The target is a DUF3418 domain-containing protein from Mycobacterium, possibly a single domain of it.

Target sequence: PPPAQTDAIADIRAQLNRLLPAGFVTATGPAHLADLNRYLLGIRRRLDGLPRAAQADRDRMQQVHAVRDAYDELVQNLPQPARATADVRDIARQIEELRVSLWAQQLGTPSPVSEQRIYRAIDAVRDRW

Starting minibinder sequence: PPPPEEEEEKALLEKLKAAIKKIIDFNMKLLERLRRRREEEEPPPPDEEEPEPEAEEEEPEEDEVTDARIRRVVRELDQEAEEAQQ

All structures here are models, and every effect on binding is a computed estimate that no experiment has tested.

How does p.Lys17Tyr + p.Asp78Leu compare with the starting binder, the first reference? The design is predicted to bind far more weakly and is discarded. Lys17, in the binder's first helix, rests on target Leu47, while Asp78, in its second, forms a salt bridge with target Arg13 and a hydrogen bond with target Asn17. Leucine can make neither bond, but the new complex cannot be modeled reliably, so the cause remains open.

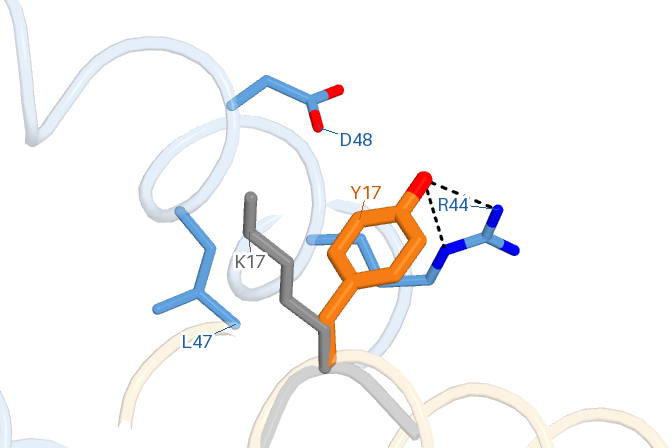
The site of p.Lys17Tyr, with the old side chain in gray, the new one in orange, and target Arg44, Leu47 and Asp48 in blue. Only one of the repeated predictions is pictured each time, with dashes for its possible hydrogen bonds; a bond that most other predictions lack is treated as absent in the text.

What does p.Leu13Ile do in the first helix? Predicted affinity is essentially unchanged, and the reference stays. Leucine lies against target Ile9, whereas isoleucine meets target Leu47 and Leu50. Trading one greasy contact for another appears to be an even exchange.

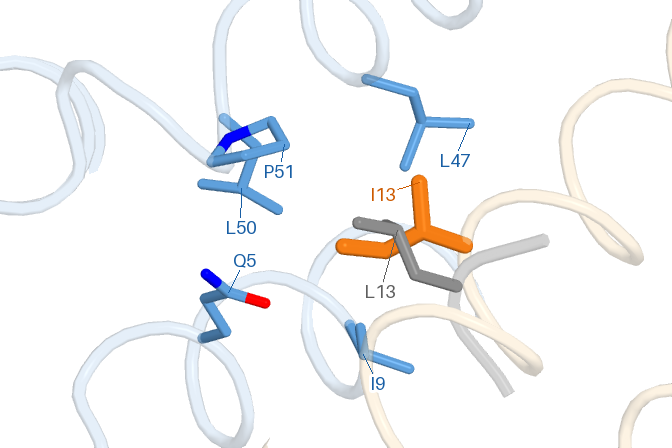
Binder p.Leu13Ile beside target Ile9, Leu47 and Leu50.

What follows from p.Ile20Val + p.Arg38Glu, both in the first helix? Predicted affinity increases, making this the new reference. Binder Ile20 touches target Leu16, Leu40 and Ile43; the smaller valine keeps Ile43 and shifts to Arg44 and Leu47. Binder Ile24 also reaches target Arg44. At position 38, arginine only grazes target Pro30, and glutamate has no lasting partner. The helix may sit better with valine, though the charge reversal could also contribute.

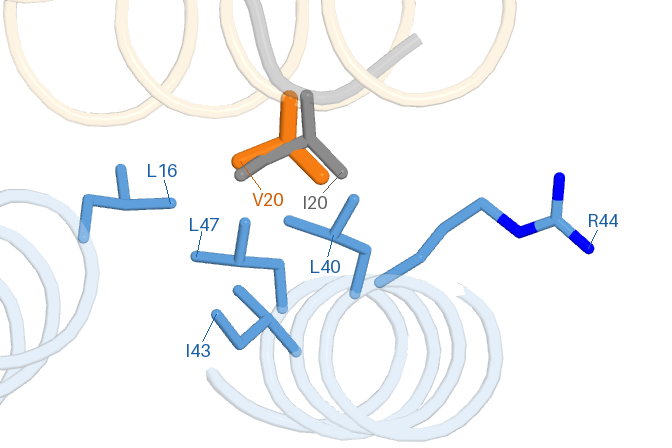
Binder p.Ile20Val among target Leu16, Leu40, Ile43, Arg44 and Leu47.

How does p.Leu13Asp + p.Asp63Glu fare? The pair is expected to hurt and is dropped. Binder Leu13 lies on target Ile9, but aspartate hardly reaches Ile9 or Leu47. Position 63, in the second helix, touches target Val25 with either acid. A charge in hydrophobic surroundings at position 13 is the likelier problem, although neither substitution is tested alone.

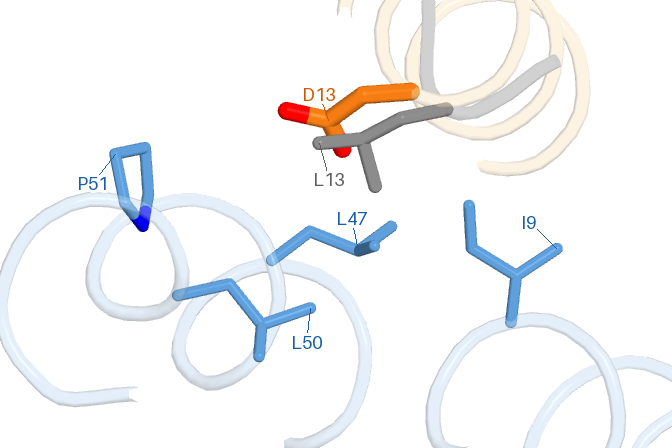
Binder p.Leu13Asp near target Ile9, Leu47 and Leu50.

What is the effect of p.Glu9His + p.Leu16Ile, early in the first helix? The result is a predicted loss, so the reference stands. Binder Glu9 hydrogen-bonds to the backbone of target Gln5 and Thr6, where a helix begins and an acidic partner is generally welcome. Histidine merely brushes those residues. At binder position 16, isoleucine retains target Ile9 and Leu47 but gives up Ile12. Either change could account for the loss.

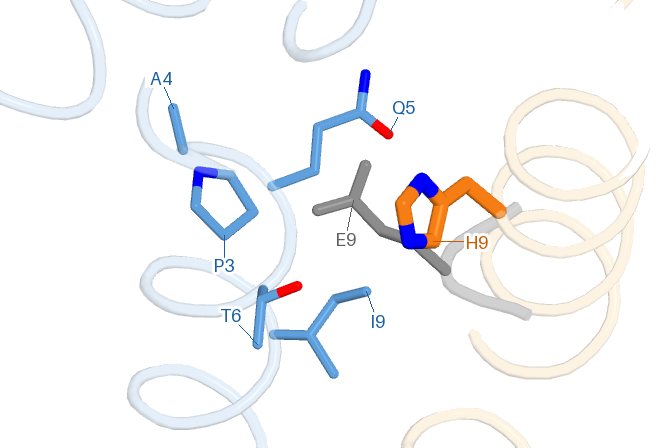
Binder p.Glu9His near target Pro3, Gln5 and Thr6.

What happens with p.Leu77Ile in the second helix? It is predicted to be helpful and joins the reference. Leucine leans on target Arg13, which isoleucine scarcely touches, so the local contact does not explain the gain. Elsewhere, binder Leu13, Asn27 and Leu31 pick up target Leu50, Leu36 and Pro30, respectively, while binder Leu34 leaves Pro30. The benefit may come from a small adjustment in how the binder sits.

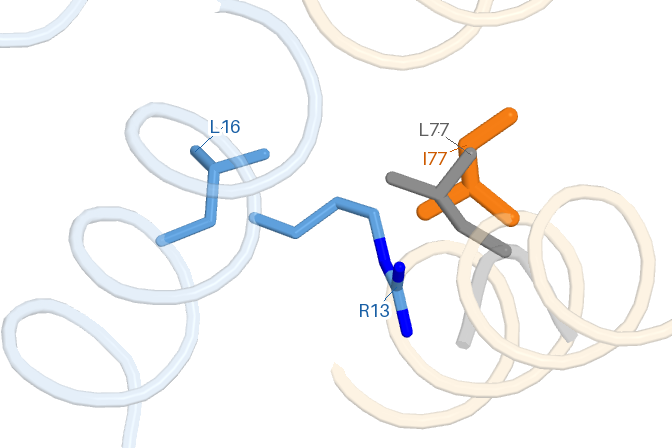
Binder p.Leu77Ile beside target Arg13 and Leu16.

How does the design with p.Glu9Asp + p.Arg71Gln compare? Predicted affinity decreases sharply, and neither substitution is kept. Aspartate has the charge of binder Glu9 but is one carbon shorter, and the hydrogen bonds to target Thr6 disappear. In the second helix, Gln71 preserves the arginine's bond to the backbone of target Leu20 and its contact with Ala22. This points to reach at position 9, though removing the positive charge at 71 may matter too.

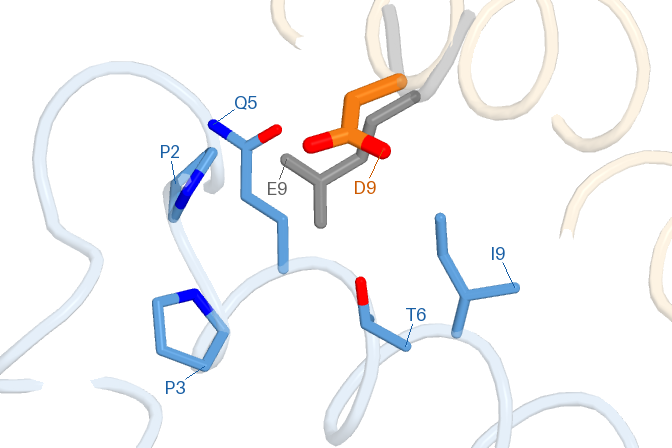
Binder p.Glu9Asp near target Pro2, Gln5 and Thr6.

What comes of p.Leu30Met + p.Asp67Ile, one in each helix? A large predicted loss leaves the reference as it is. Binder Asp67 hydrogen-bonds to the backbone of target Gly23, Phe24 and Val25, where a loop enters a helix. Isoleucine can nestle there, but its side chain cannot accept hydrogen bonds. Binder Met30 loses the leucine's contact with target Val25 and only skims Leu33, and binder Ile70 lifts off target Leu20 and Phe24. Both substitutions plausibly contribute.

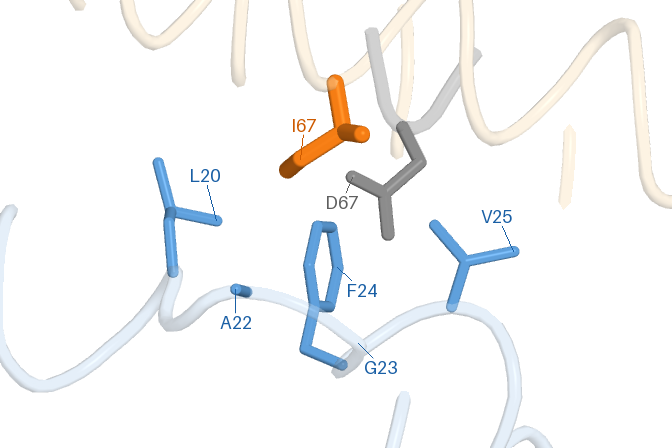
Binder p.Asp67Ile against target Leu20, Gly23, Phe24 and Val25.

What about p.Leu12Gln + p.Asp67Glu? The pair is predicted to be harmless but brings no gain, so it is not adopted. In the first helix, Gln12 largely gives up the leucine's contact with target Ile9. Binder Glu67 still bonds to the backbone of target Gly23 and Phe24, though no longer Val25, suggesting that either acid can serve here. Binder Asp78 loses its salt bridge to target Arg13 with no evident net cost.

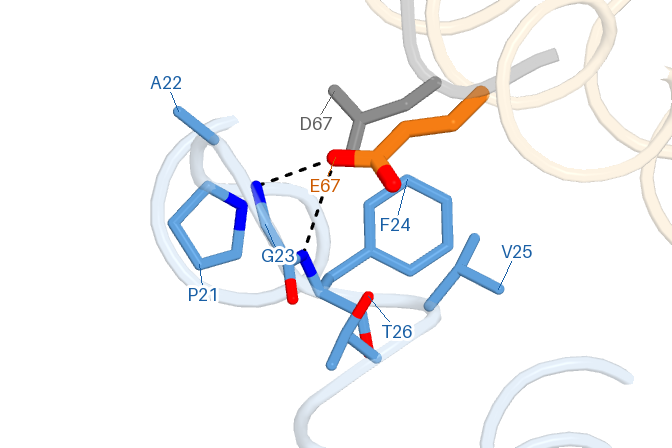
Binder p.Asp67Glu beside target Gly23, Phe24 and Val25.

What does p.Ile70Val do in the second helix? It makes no appreciable difference to predicted affinity, and the reference keeps isoleucine. Both side chains rest on target Leu20 and Phe24. The smaller branched residue seems sufficient to cover this hydrophobic patch.

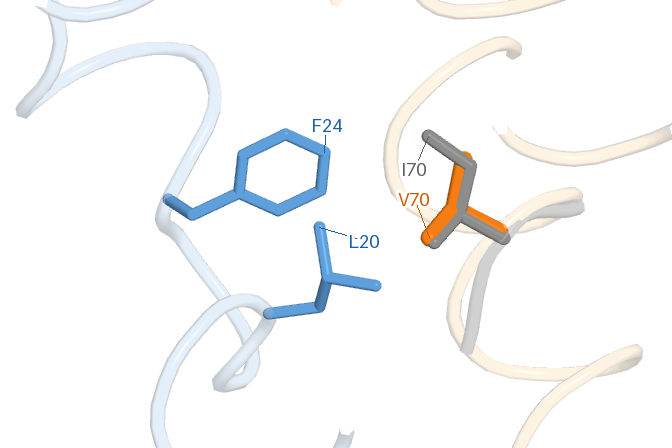
Binder p.Ile70Val against target Leu20 and Phe24.

How does p.Val74Arg, also in the second helix, turn out? This design is predicted to bind more weakly and is set aside. Valine is in only faint contact with target Asn17 and Leu20, while arginine lies against Leu20 and bonds to its backbone. However, binder Asp67 loses its bonds to the backbone of target Phe24 and Val25. The long side chain may buy a new bond at the expense of more useful ones nearby.

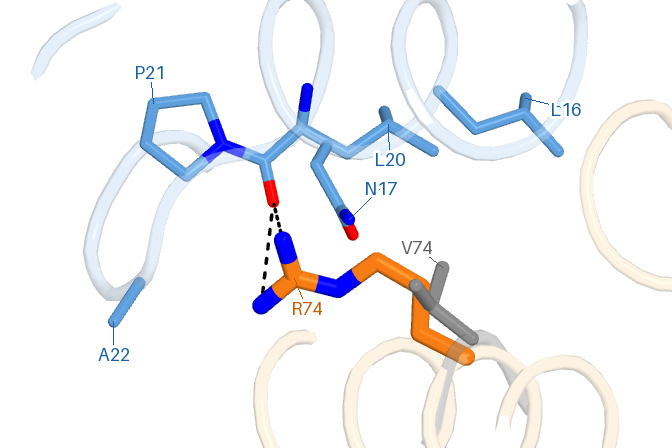
Binder p.Val74Arg near target Asn17 and Leu20.

What is the outcome of p.Asn27Met + p.Asp78His? Predicted affinity holds about level, and the reference is retained. In the first helix, Asn27 bonds to the backbone of target Leu33 and touches Leu36 and Leu40. Methionine forgoes the bond but spreads across those three, plus target Phe24 and Asn37. Binder His78 keeps none of the aspartate's contacts with target Arg13 and Asn17. A gain may offset a loss, or both changes may matter little; in either case, Asp78 is replaceable in this setting.

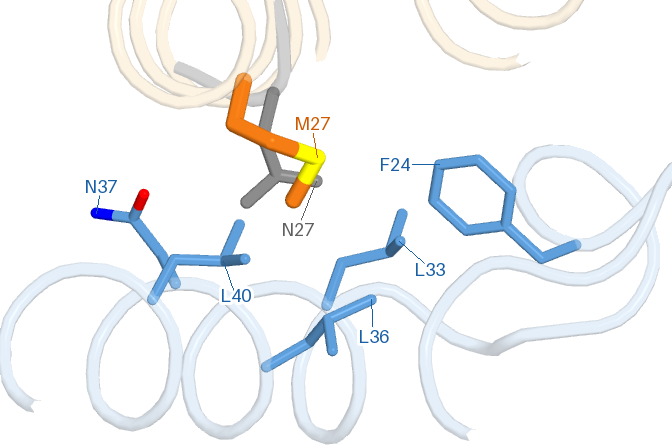
Binder p.Asn27Met among target Phe24, Leu33, Leu36, Asn37 and Leu40.

What results from p.Glu82Trp, near the end of the second helix? It is predicted to be very harmful and is rejected. Glutamate sits at the fringe of target Arg13, and tryptophan finds no stable contact. Binder Asp78 stops packing against Arg13 as binder Ile77 starts to. Losing a negative charge near the arginine may cost something, but these modest shifts do not explain so large an effect.

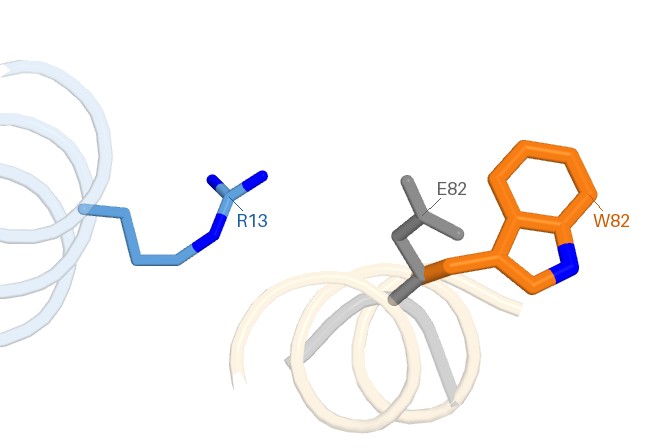
Binder p.Glu82Trp near target Arg13.

How does p.Lys17Arg + p.Asn27Ile affect the design? It is predicted to bind more tightly and becomes the reference. Binder Arg17 keeps the lysine's contact with target Leu47 and adds hydrogen bonds to the backbone of Leu47 and Leu50. Arginine is well suited to the exposed carbonyls at the end of a helix. Binder Ile27 exchanges the asparagine's bond to target Leu33 and contacts with Leu36 and Leu40 for packing against Phe24 and Asn37. The credit cannot be divided between the two.

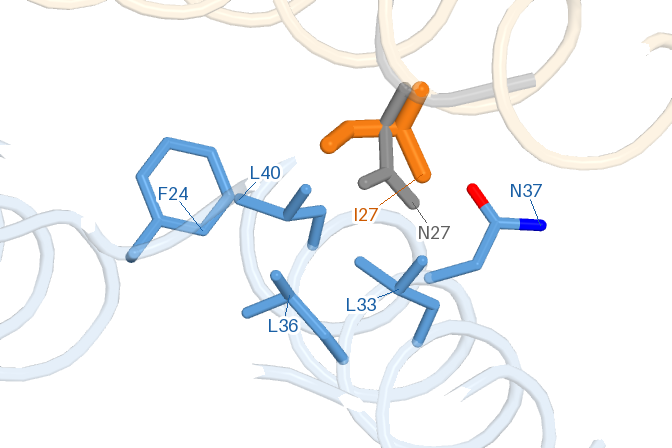
Binder p.Asn27Ile among target Phe24, Leu33, Leu36, Asn37 and Leu40.

What does p.Val73Ala do in the second helix? Predicted affinity decreases greatly, so valine stays. Neither residue makes a persistent contact with the target, although binder Glu82 loses the salt bridge it has with target Arg13 in this reference. Direct contacts offer little explanation. Valine may support the binder's own fold and so help position the residues that do meet the target.

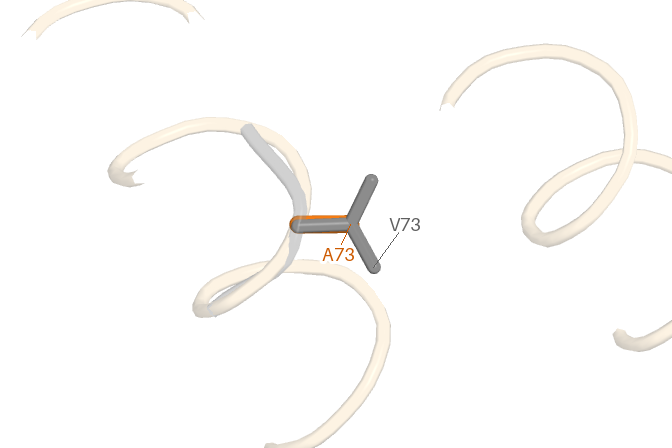
Binder p.Val73Ala, with no target residue close enough to be drawn.

How does p.Glu9Tyr compare with the reference? It is expected to hurt and is not carried forward. Tyrosine lies against target Gln5 and Ile9 but lacks the glutamate's bonds to the backbone of Gln5 and Thr6. Binder Arg17 also loses its bond to target Leu47. As with histidine and aspartate, the hydrogen bonds from position 9 vanish, and this lone substitution suggests that aromatic packing cannot replace them.

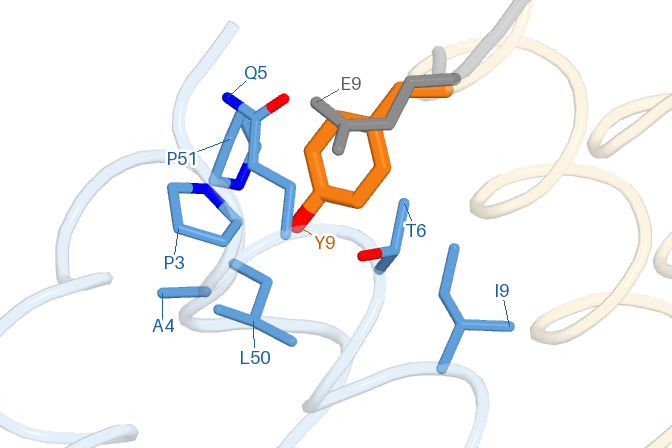
Binder p.Glu9Tyr near target Gln5, Thr6 and Ile9.

What happens with p.Lys21Glu + p.Asp67Val? The predicted loss is large, and the reference is unchanged. In the first helix, Lys21 has no regular partner, whereas glutamate forms a salt bridge with target Arg44. Binder Val67 touches target Phe24 and Val25 but forfeits the aspartate's backbone bonds, and binder Ile70 again leaves target Leu20 and Phe24. The resemblance to the Ile67 design implicates position 67, although neither design isolates it.

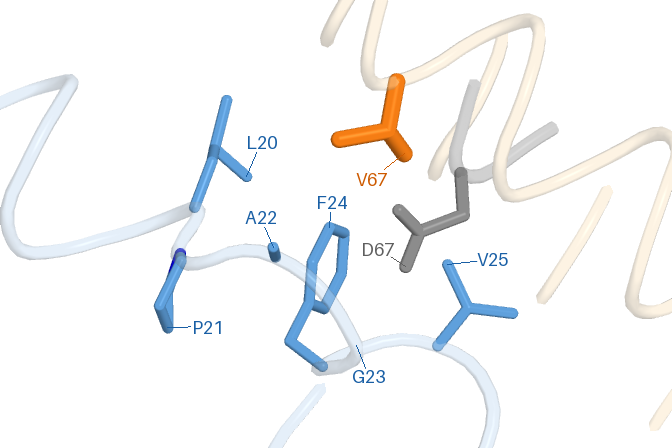
Binder p.Asp67Val beside target Gly23, Phe24 and Val25.

The best design overall is therefore p.Lys17Arg + p.Ile20Val + p.Asn27Ile + p.Arg38Glu + p.Leu77Ile, which is predicted to bind far more tightly than the starting binder.

Final sequence: PPPPEEEEEKALLEKLRAAVKKIIDFIMKLLERLRRREEEEEPPPPDEEEPEPEAEEEEPEEDEVTDARIRRVVREIDQEAEEAQQ

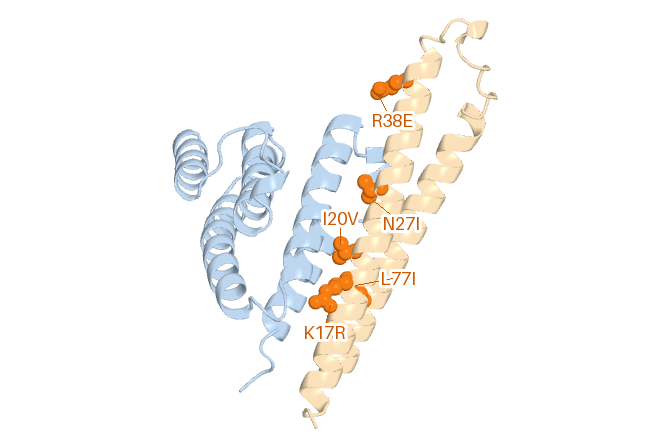
The final complex, with the target in pale blue, the binder in pale orange, and side chains that differ from the start as orange spheres.

For this target, the predictions favor a hydrophobic face bordered by polar side chains that reach exposed backbone. Binder Leu13, Leu16, Val20, Ile23, Ile24, Ile27, Leu30, Leu31 and Ile70 cover a surface that includes target Ile9, Leu20, Phe24, Leu33, Leu40, Ile43 and Leu47. Medium-sized aliphatic residues suit this face, with isoleucine tolerated at binder position 13 and valine at 70.

Around it, the models favor glutamate at binder position 9 for the backbone of target Gln5 and Thr6, and an acid at 67 for the backbone around target Gly23 and Phe24. Binder Arg17, which arrives together with Ile27, bonds to the backbone of target Leu47 and Leu50, and binder Arg71 to that of target Leu20. Binder Asp78 and Glu82 face target Arg13, though the salt bridge from 78 appears dispensable. Binder Val73 and Ile77 are favored despite little or no direct contact.

The predictions argue against tyrosine at binder position 9, alanine at 73, arginine at 74 and tryptophan at 82. On the less certain evidence of paired substitutions, they also disfavor histidine or aspartate at 9, aspartate at 13, hydrophobic residues at 67, and Tyr17 combined with Leu78. A new contact is not expected to help if it displaces the backbone hydrogen bonds that appear to hold the binder in place.